Scientist: The target is a LytTr DNA-binding domain-containing protein from Bacteroidota, possibly just one domain of it. The binder is a nanobody of 113 residues.

The target sequence is MTHIRLPGYESPVLINSILWMEGEANYTRIHHVDGCVSLVTKPLNYFTSFAGLVRVHRSAIVNSVYVHRLAYTKGRWGWVYLVNGKVVAVSRTYLPLLISLFPHGPIEEAM

The starting nanobody is DVQLQASGGGSVQAGGSLRLSCVASQNVYDMLMMGWYRQVPGSQRERVALITKVVAVYAGSVEGRFTISRDNAKNSIYLQMNNLKPEDSAVYYCRAVKDNVYWGQGTQVTVSS

A model of the two together, with the target as the first chain:
Amino acid sequence: MTHIRLPGYESPVLINSILWMEGEANYTRIHHVDGCVSLVTKPLNYFTSFAGLVRVHRSAIVNSVYVHRLAYTKGRWGWVYLVNGKVVAVSRTYLPLLISLFPHGPIEEAM
Amino acid sequence: DVQLQASGGGSVQAGGSLRLSCVASQNVYDMLMMGWYRQVPGSQRERVALITKVVAVYAGSVEGRFTISRDNAKNSIYLQMNNLKPEDSAVYYCRAVKDNVYWGQGTQVTVSS
Repeated sequence: MTHIRLPGYESPVLINSILWMEGEANYTRIHHVDGCVSLVTKPLNYFTSFAGLVRVHRSAIVNSVYVHRLAYTKGRWGWVYLVNGKVVAVSRTYLPLLISLFPHGPIEEAM
Repeated sequence: DVQLQASGGGSVQAGGSLRLSCVASQNVYDMLMMGWYRQVPGSQRERVALITKVVAVYAGSVEGRFTISRDNAKNSIYLQMNNLKPEDSAVYYCRAVKDNVYWGQGTQVTVSS
């Protein structure tokens, strides 16, 4: 499945046009690869059934094709680094799954 | 279905330059994203550079030295690699994202000190 039907759209949307999404109560804010932002009347949980869209936080889903790495500290804090430079926090609940899905390494010591 | 053909690898001394090319079987303008990845044996494949309709983004280790570009008329993307270092030695792969993710075959870059 490469397309998804969304409220307010005349034709199906390519799943891979979605970079990442954030939940806002009963709405989802969709951040597109081309920089556009859309607000749709579906809760974030609606999108967890689509292949390639991966829940990383109670309020965030990322498209796995745009993840370039996962970083974490001793099993507690994690971050997904998207190809455009966006960093999305990973909650403890989702971190074990993400480690199984993505290339990962320890967080780099930064100044 | 998108086929990608990468070329332009080779051997060069440190400080030298190479230009990689990736020709796509479909219009590169229709791709949501294209880019270059590299892999050293025993390591995971790492992002080097990517390009979309609005932005080009680079790994920190290559920023200022490498330039990704797109030529829609030739259905190609390029990676201009300047001031090459031995740590840039790797197999370089072209990647495209559309309905699915597509990979080209690798091209070897070897930088000797």

Where does it sit?

Colleague: All the structures and outcomes here are computed, not measured, so any effect on binding may be mistaken. I number each chain sequentially, without an antibody scheme. The site includes the target's helical residues N16, S17, V65 and Y66, strand residue H68, and loop residues such as T2 and V83.

In the binder's CDR1, L32 rests against N16 and S17, and M33 against Y66. Framework R47 meets H68, and V57 in CDR2 meets V83. In CDR3, V97 touches N16 and V65, K98 makes a backbone hydrogen bond to N16, and D99 lies against T2.

Scientist: Take that as the template, meaning our best design so far. Is a candidate with the swap N100F predicted to bind less or more avidly?

Colleague: Less avidly. The binder's N100, in CDR3, only grazes the target's T2 and N16. With phenylalanine there, the complex can't be modelled reliably, so no new contacts can explain the loss.

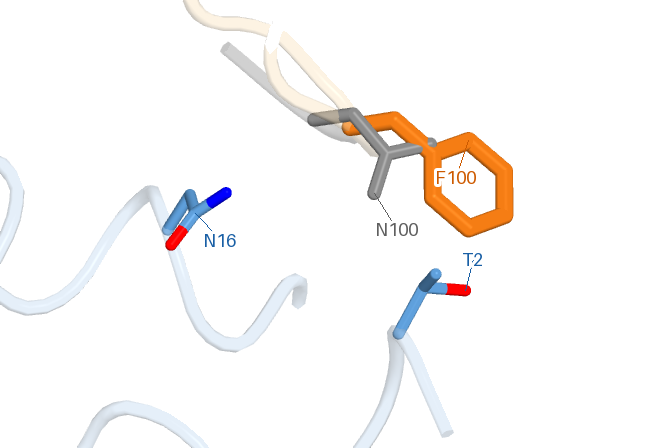
N100F is shown near the target's T2 and N16, with the old side chain gray, the new one orange and target residues blue. In every panel, a dashed line is a polar contact in that particular model; the text follows the consensus of the predictions, so the two can differ.

Scientist: Does N100G make the binder stickier?

Colleague: No, it is predicted to be far less sticky. The side chain that brushed T2 and N16 is gone, and the binder's placement becomes uncertain. Glycine frees the backbone, so it may loosen the CDR3 loop that holds N16.

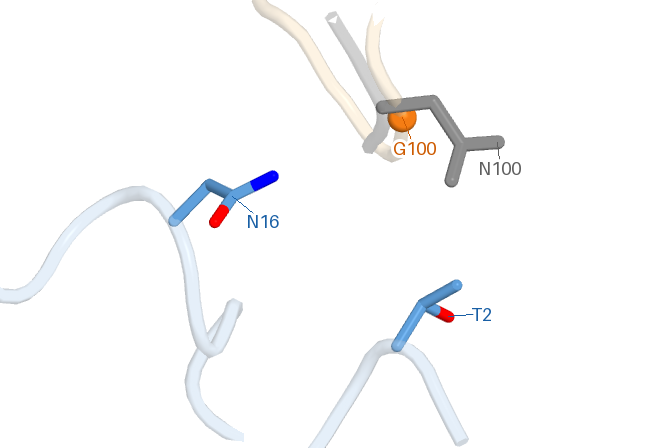
N100G is shown with the target's T2 and N16.

Scientist: Is T52I predicted to be the better binder?

Colleague: Yes, far better. The binder's T52, in CDR2, has no lasting contact with the target. Isoleucine settles against the target's V33 and N84, and the neighbouring binder residue K53 now reaches D34. A longer, nonpolar side chain probably covers surface that threonine leaves open, anchoring CDR2 on these loops. This becomes the template.

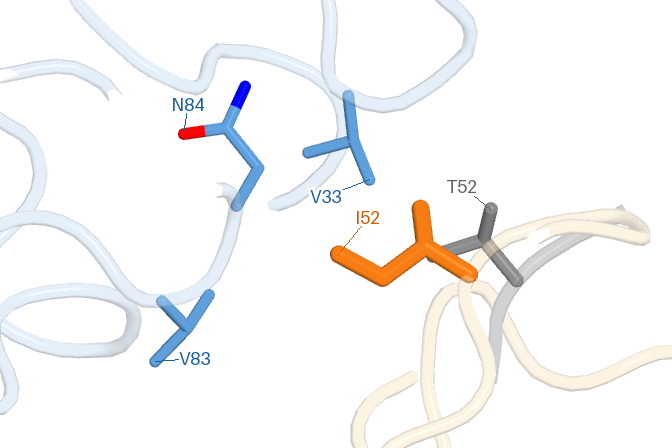
T52I is shown with the target's V33, V83 and N84.

Scientist: Would L32H+L50Q+N100R bind less or more avidly than that template?

Colleague: Far less avidly, by the prediction. In the template, L32 leans on the target's N16, L50 in CDR2 leans on V83, and N100 skims T2 and N16. The candidate has no dependable binding arrangement. Making both leucines polar could cost hydrophobic contact, but the three swaps can't be separated.

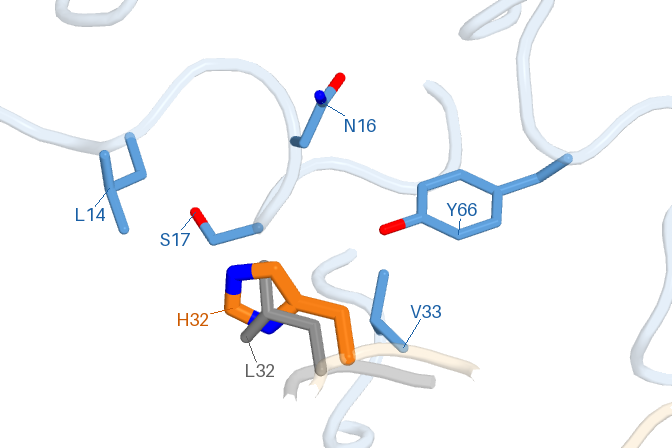
L32H is shown with the target's L14, N16, S17, V33 and Y66.

Scientist: Does V101D make it stickier?

Colleague: Yes, it is modelled as stickier. This CDR3 position touches the target's V65 as either valine or aspartate, and the binder's K53 picks up a contact with V33. A charged group beside a valine is no obvious advantage, so the contacts don't really explain the gain. V101D joins T52I in the template.

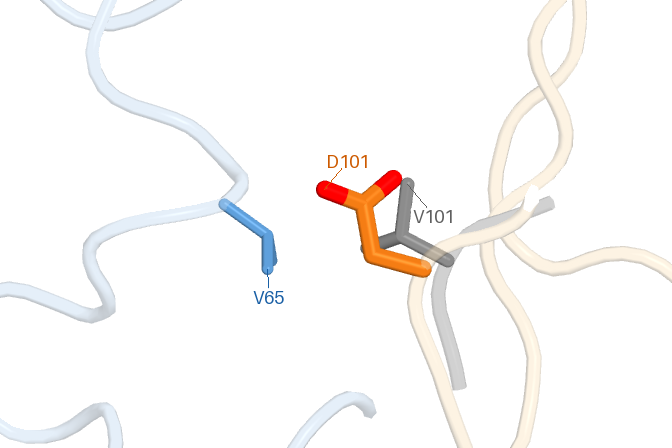
V101D is shown beside the target's V65.

Scientist: Is L50M expected to be the better binder?

Colleague: No, worse. Leucine touches the target's V83, while methionine reaches V65 and Y66 too, and the nanobody sits differently. Its R47 gains hydrogen bonds to the backbone of V65 and V67, and its I52 meets V33. However, the binder's L32 leaves N16, Q44 leaves P103, and R47 leaves H68. I infer that the extra reach doesn't repay what the movement costs elsewhere. The template keeps leucine.

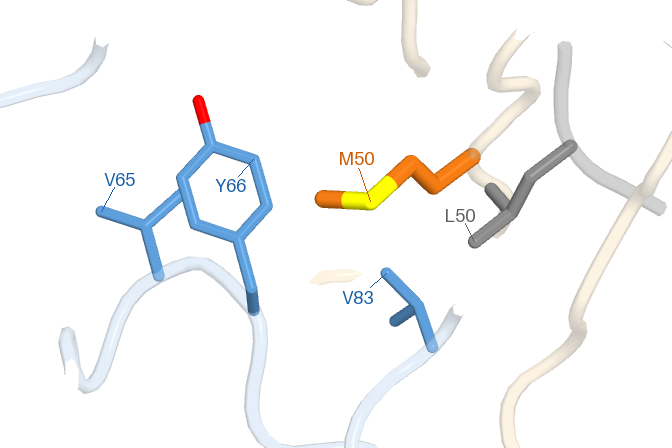
L50M is shown with the target's V65, Y66 and V83.

Scientist: How avidly should L32R+L50V+R95I bind, compared with the template?

Colleague: The prediction is far less avidly. These swaps alter the leucines against the target's N16 and V83, and remove the CDR3 arginine that hydrogen-bonds to the backbone of V65. Isoleucine's side chain can't make that bond. No trustworthy complex emerges, though, and any of the three could be responsible.

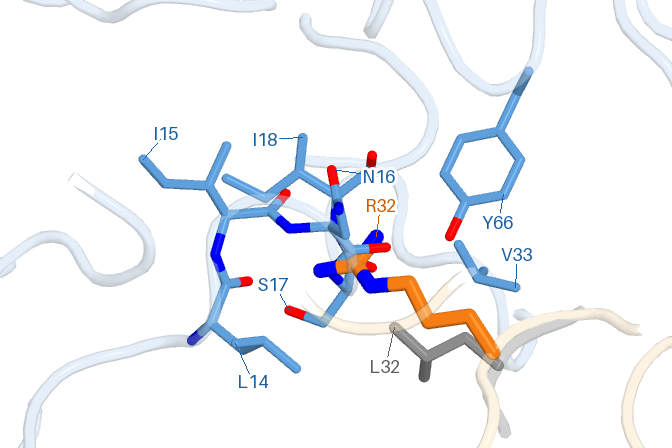
L32R is shown on the earlier design's pose, with the target's L14, I15, N16, S17, I18, V33 and Y66.

Scientist: Does R95V alone make the binder stickier?

Colleague: No, it is computed to be far less sticky. The hydrogen bond to the target's V65 disappears, and valine finds no stable partner. The nanobody moves much as it does with L50M: R47 bonds to the backbone of V65 and V67, and L50 meets V65, but the contacts with N16, P103 and H68 from L32, Q44 and R47 are lost. Arginine's long, hydrogen-bonding side chain seems to help set the binder's orientation.

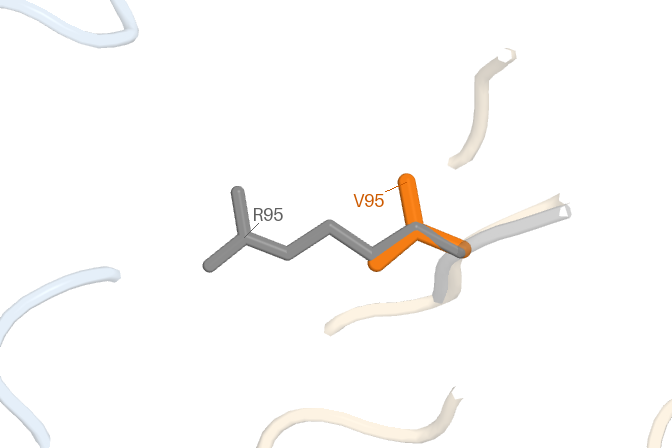
R95V is shown with the old binder laid onto the new pose, and no target residue is close enough to be drawn.

Scientist: Is R95D, which keeps the position polar, predicted to be the better binder?

Colleague: No, far worse. Aspartate also loses touch with the target, and the same rearrangement follows, with the same gains and losses. Polarity alone doesn't appear to be enough. Like valine, aspartate is short and has no side-chain donor for a backbone carbonyl. R95 stays.

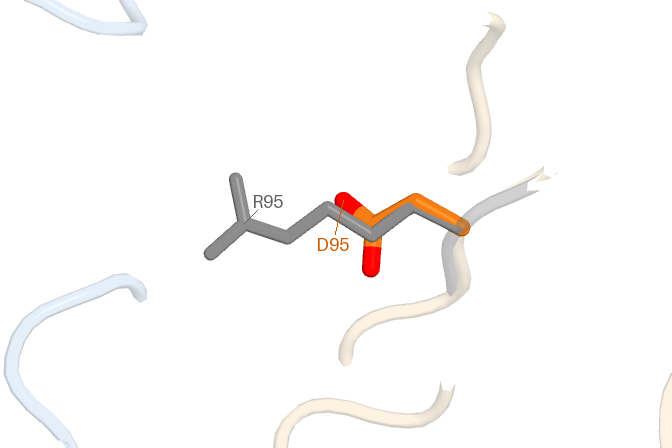
R95D is shown with the old binder laid onto the new pose, with no target residue near enough to appear.

Scientist: Would M33F+V97T+D101V bind less or more avidly?

Colleague: Far less avidly, in the prediction. The template's M33 lies against the target's Y66, V97 against N16, V65 and Y66, and D101 against V65. The candidate puts a rigid ring and a hydroxyl into that cluster, and its position can't be pinned down. It also undoes the favorable V101D, so I can't single out a cause.

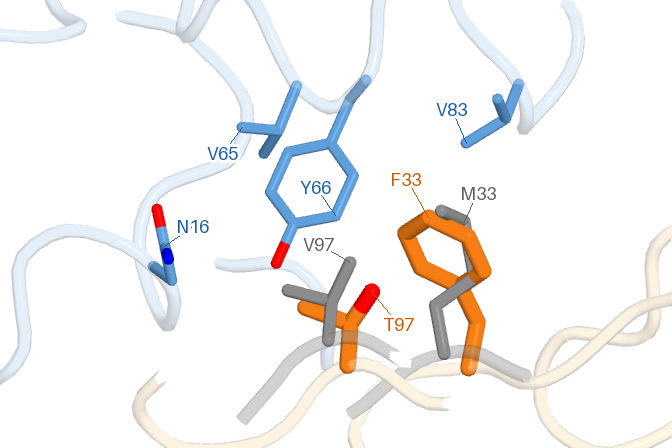
M33F and V97T are shown with the target's N16, V65, Y66 and V83.

Scientist: Does L50G+D99E+D101E make it stickier?

Colleague: No, the expectation is far less sticky. Both glutamates keep what the aspartates had: E99 touches the target's T2 and makes a backbone hydrogen bond to N16, and E101 touches V65. Glycine at 50 loses V83, and the binder's K53 loses V33. There are gains, as Q44 bonds to the backbone of H104, and R47 bonds to H68 and touches V83. Losing leucine's hydrophobic contact is a plausible cause, but it isn't isolated here.

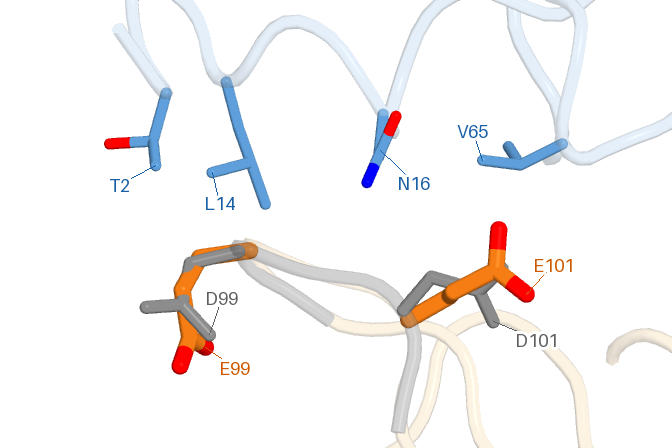
D99E and D101E are shown with the target's T2, L14, N16 and V65.

Scientist: Is Y29S+A56I+D99E predicted to be the better binder?

Colleague: Yes, better. Binder positions 29 in CDR1 and 56 in CDR2 have no consistent target contact before or after. E99 keeps aspartate's contact with T2 and its backbone bond to N16. The contacts don't account for the gain, and no single swap gets the credit. All three enter the template, alongside T52I and V101D.

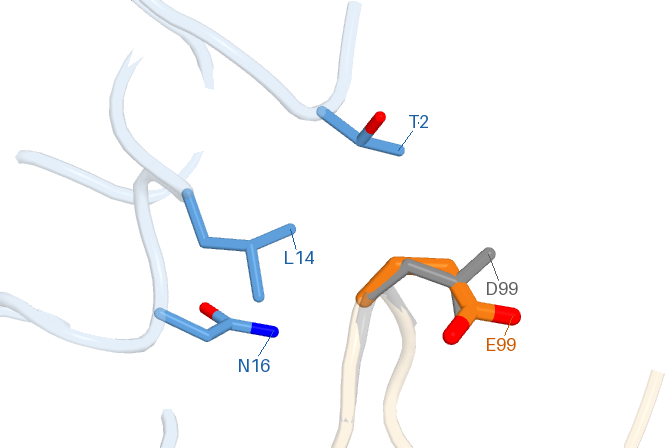
D99E is shown with the target's T2, L14 and N16.

Scientist: Against that template, does I52V+V97T+N100Y bind less or more avidly?

Colleague: Less avidly, as modelled. I52 now nestles against the target's V83 and N84, whereas valine hardly reaches V83. At 97, threonine keeps N16 but trades Y66 for V65. Tyrosine at 100 makes fuller contact with T2 than asparagine does, and the binder's E99 gains L14 while L32 loses S17. The loss fits position 52 needing isoleucine's length, though the other swaps may contribute.

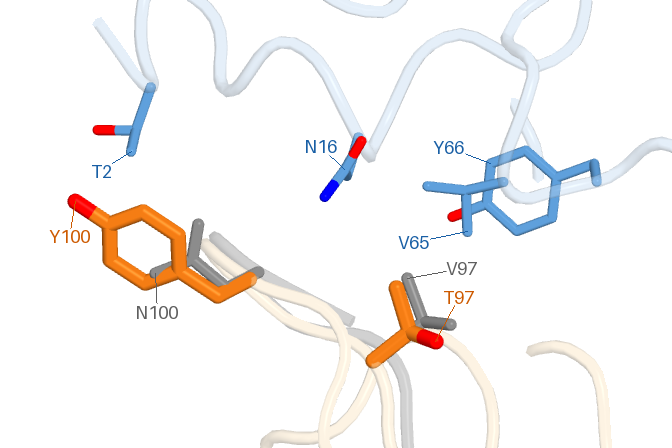
V97T and N100Y are shown with the target's T2, N16, V65 and Y66.

Scientist: Does D101F make the binder stickier?

Colleague: No, it is predicted to be far less sticky. Phenylalanine touches the target's V65 just as aspartate does, so the contacts leave this unexplained. Since aspartate also beats valine, the position may prefer a small charged group to a hydrophobic one, even beside a nonpolar target residue. D101 stays.

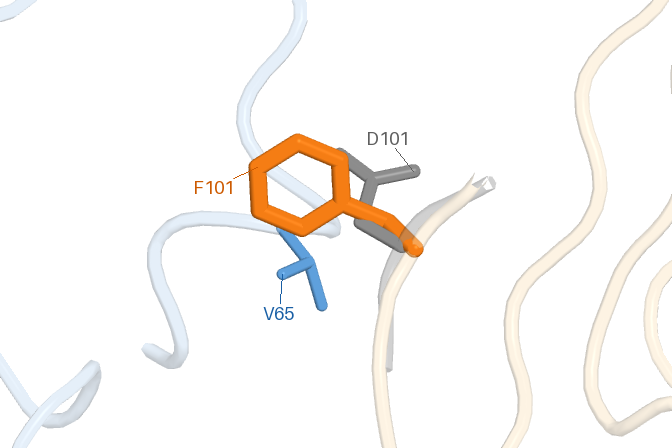
D101F is shown beside the target's V65.

Scientist: Is N100W expected to be the better binder?

Colleague: No, comparable. Tryptophan rests against the target's T2, where asparagine only brushes T2 and N16, but that brings no clear benefit. Phenylalanine fares worse on the starting template, so I can't draw a simple rule about ring size. The template keeps N100.

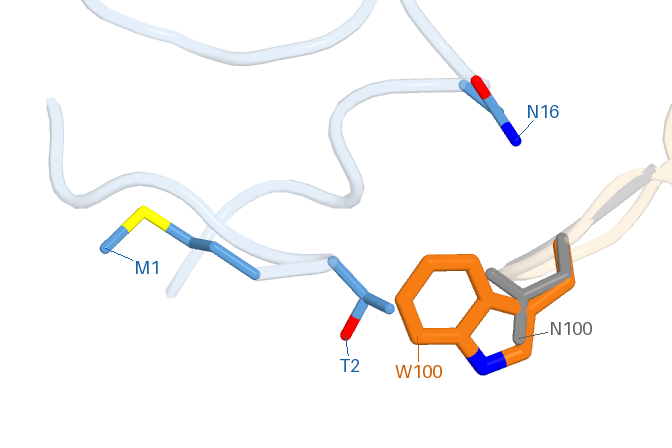
N100W is shown with the target's M1, T2 and N16.

Scientist: Would L32Y+K53P+V97P bind less or more avidly?

Colleague: The computed answer is far less avidly. The template's L32 touches the target's N16 and S17, K53 touches V33 and D34, and V97 touches N16 and Y66. The candidate has no reliable placement. Proline restricts the backbone and could distort CDR2 or CDR3, and tyrosine could crowd N16, but their effects can't be told apart.

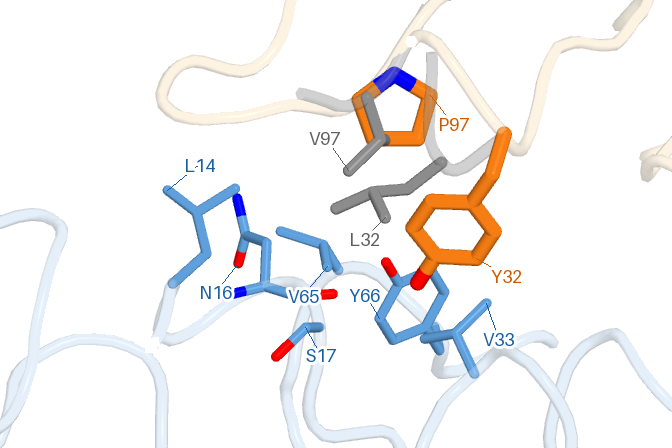
L32Y and V97P are shown on the earlier design's pose, with the target's L14, N16, S17, V33, V65 and Y66.

Scientist: Does L50V+R95F+N100T make it stickier?

Colleague: No, far less sticky in the prediction. Valine at 50 scarcely reaches the target's V83, phenylalanine at 95 only grazes V65 where arginine made a hydrogen bond, and threonine at 100 just brushes N16. The binder's V97 gains V65, but L32 loses S17 and R47 loses its bond to the backbone of V83. This agrees with the single swaps at 95, though it doesn't isolate that position.

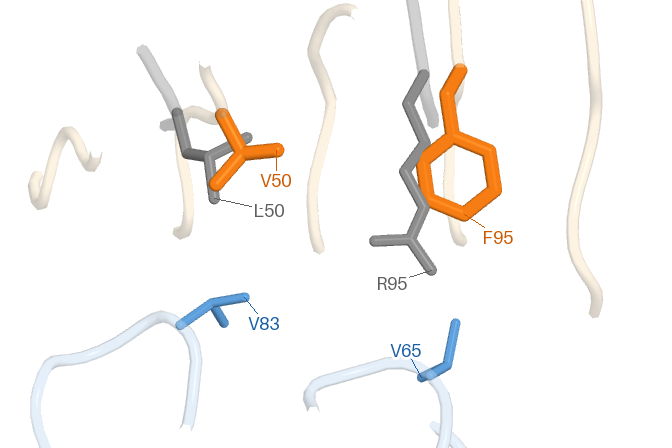
R95F and L50V are shown with the target's V65 and V83.

Scientist: Which design comes out best overall?

Colleague: The one carrying Y29S+T52I+A56I+D99E+V101D. It is predicted to bind far better than the starting nanobody, and its interface is modelled with confidence.

Its sequence is DVQLQASGGGSVQAGGSLRLSCVASQNVSDMLMMGWYRQVPGSQRERVALIIKVVIVYAGSVEGRFTISRDNAKNSIYLQMNNLKPEDSAVYYCRAVKENDYWGQGTQVTVSS

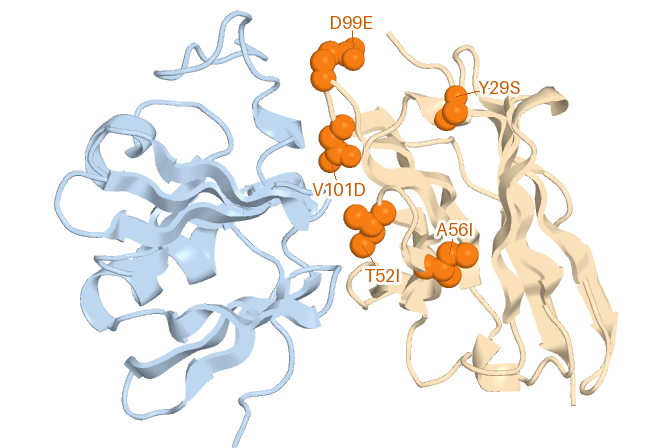
The whole final complex is shown with the target pale blue, the binder pale orange and the side chains that differ from the start as orange spheres.

Scientist: So what does this target want from a binder?

Colleague: The single swaps give the clearest guidance. The predictions favor isoleucine's nonpolar reach at binder position 52, against the target's V83 and N84, and leucine over methionine at 50, against V83. Beside V65, they favor arginine at 95 to bond with the backbone, and aspartate at 101.

The favored design also keeps nonpolar L32, M33 and V97 around the target's N16, S17 and Y66, and backbone hydrogen bonds from K98 and E99 to N16. Its K53 meets V33 and D34, while framework Q44 and R47 reach P103, H68 and V83. None of those positions is changed alone, so their exact needs are less certain.

The predictions argue against short replacements at 95, hydrophobic side chains at 101, and glycine or phenylalanine at 100. They also discourage adding local contacts at the price of moving the nanobody out of the orientation that spans both N16 and H68.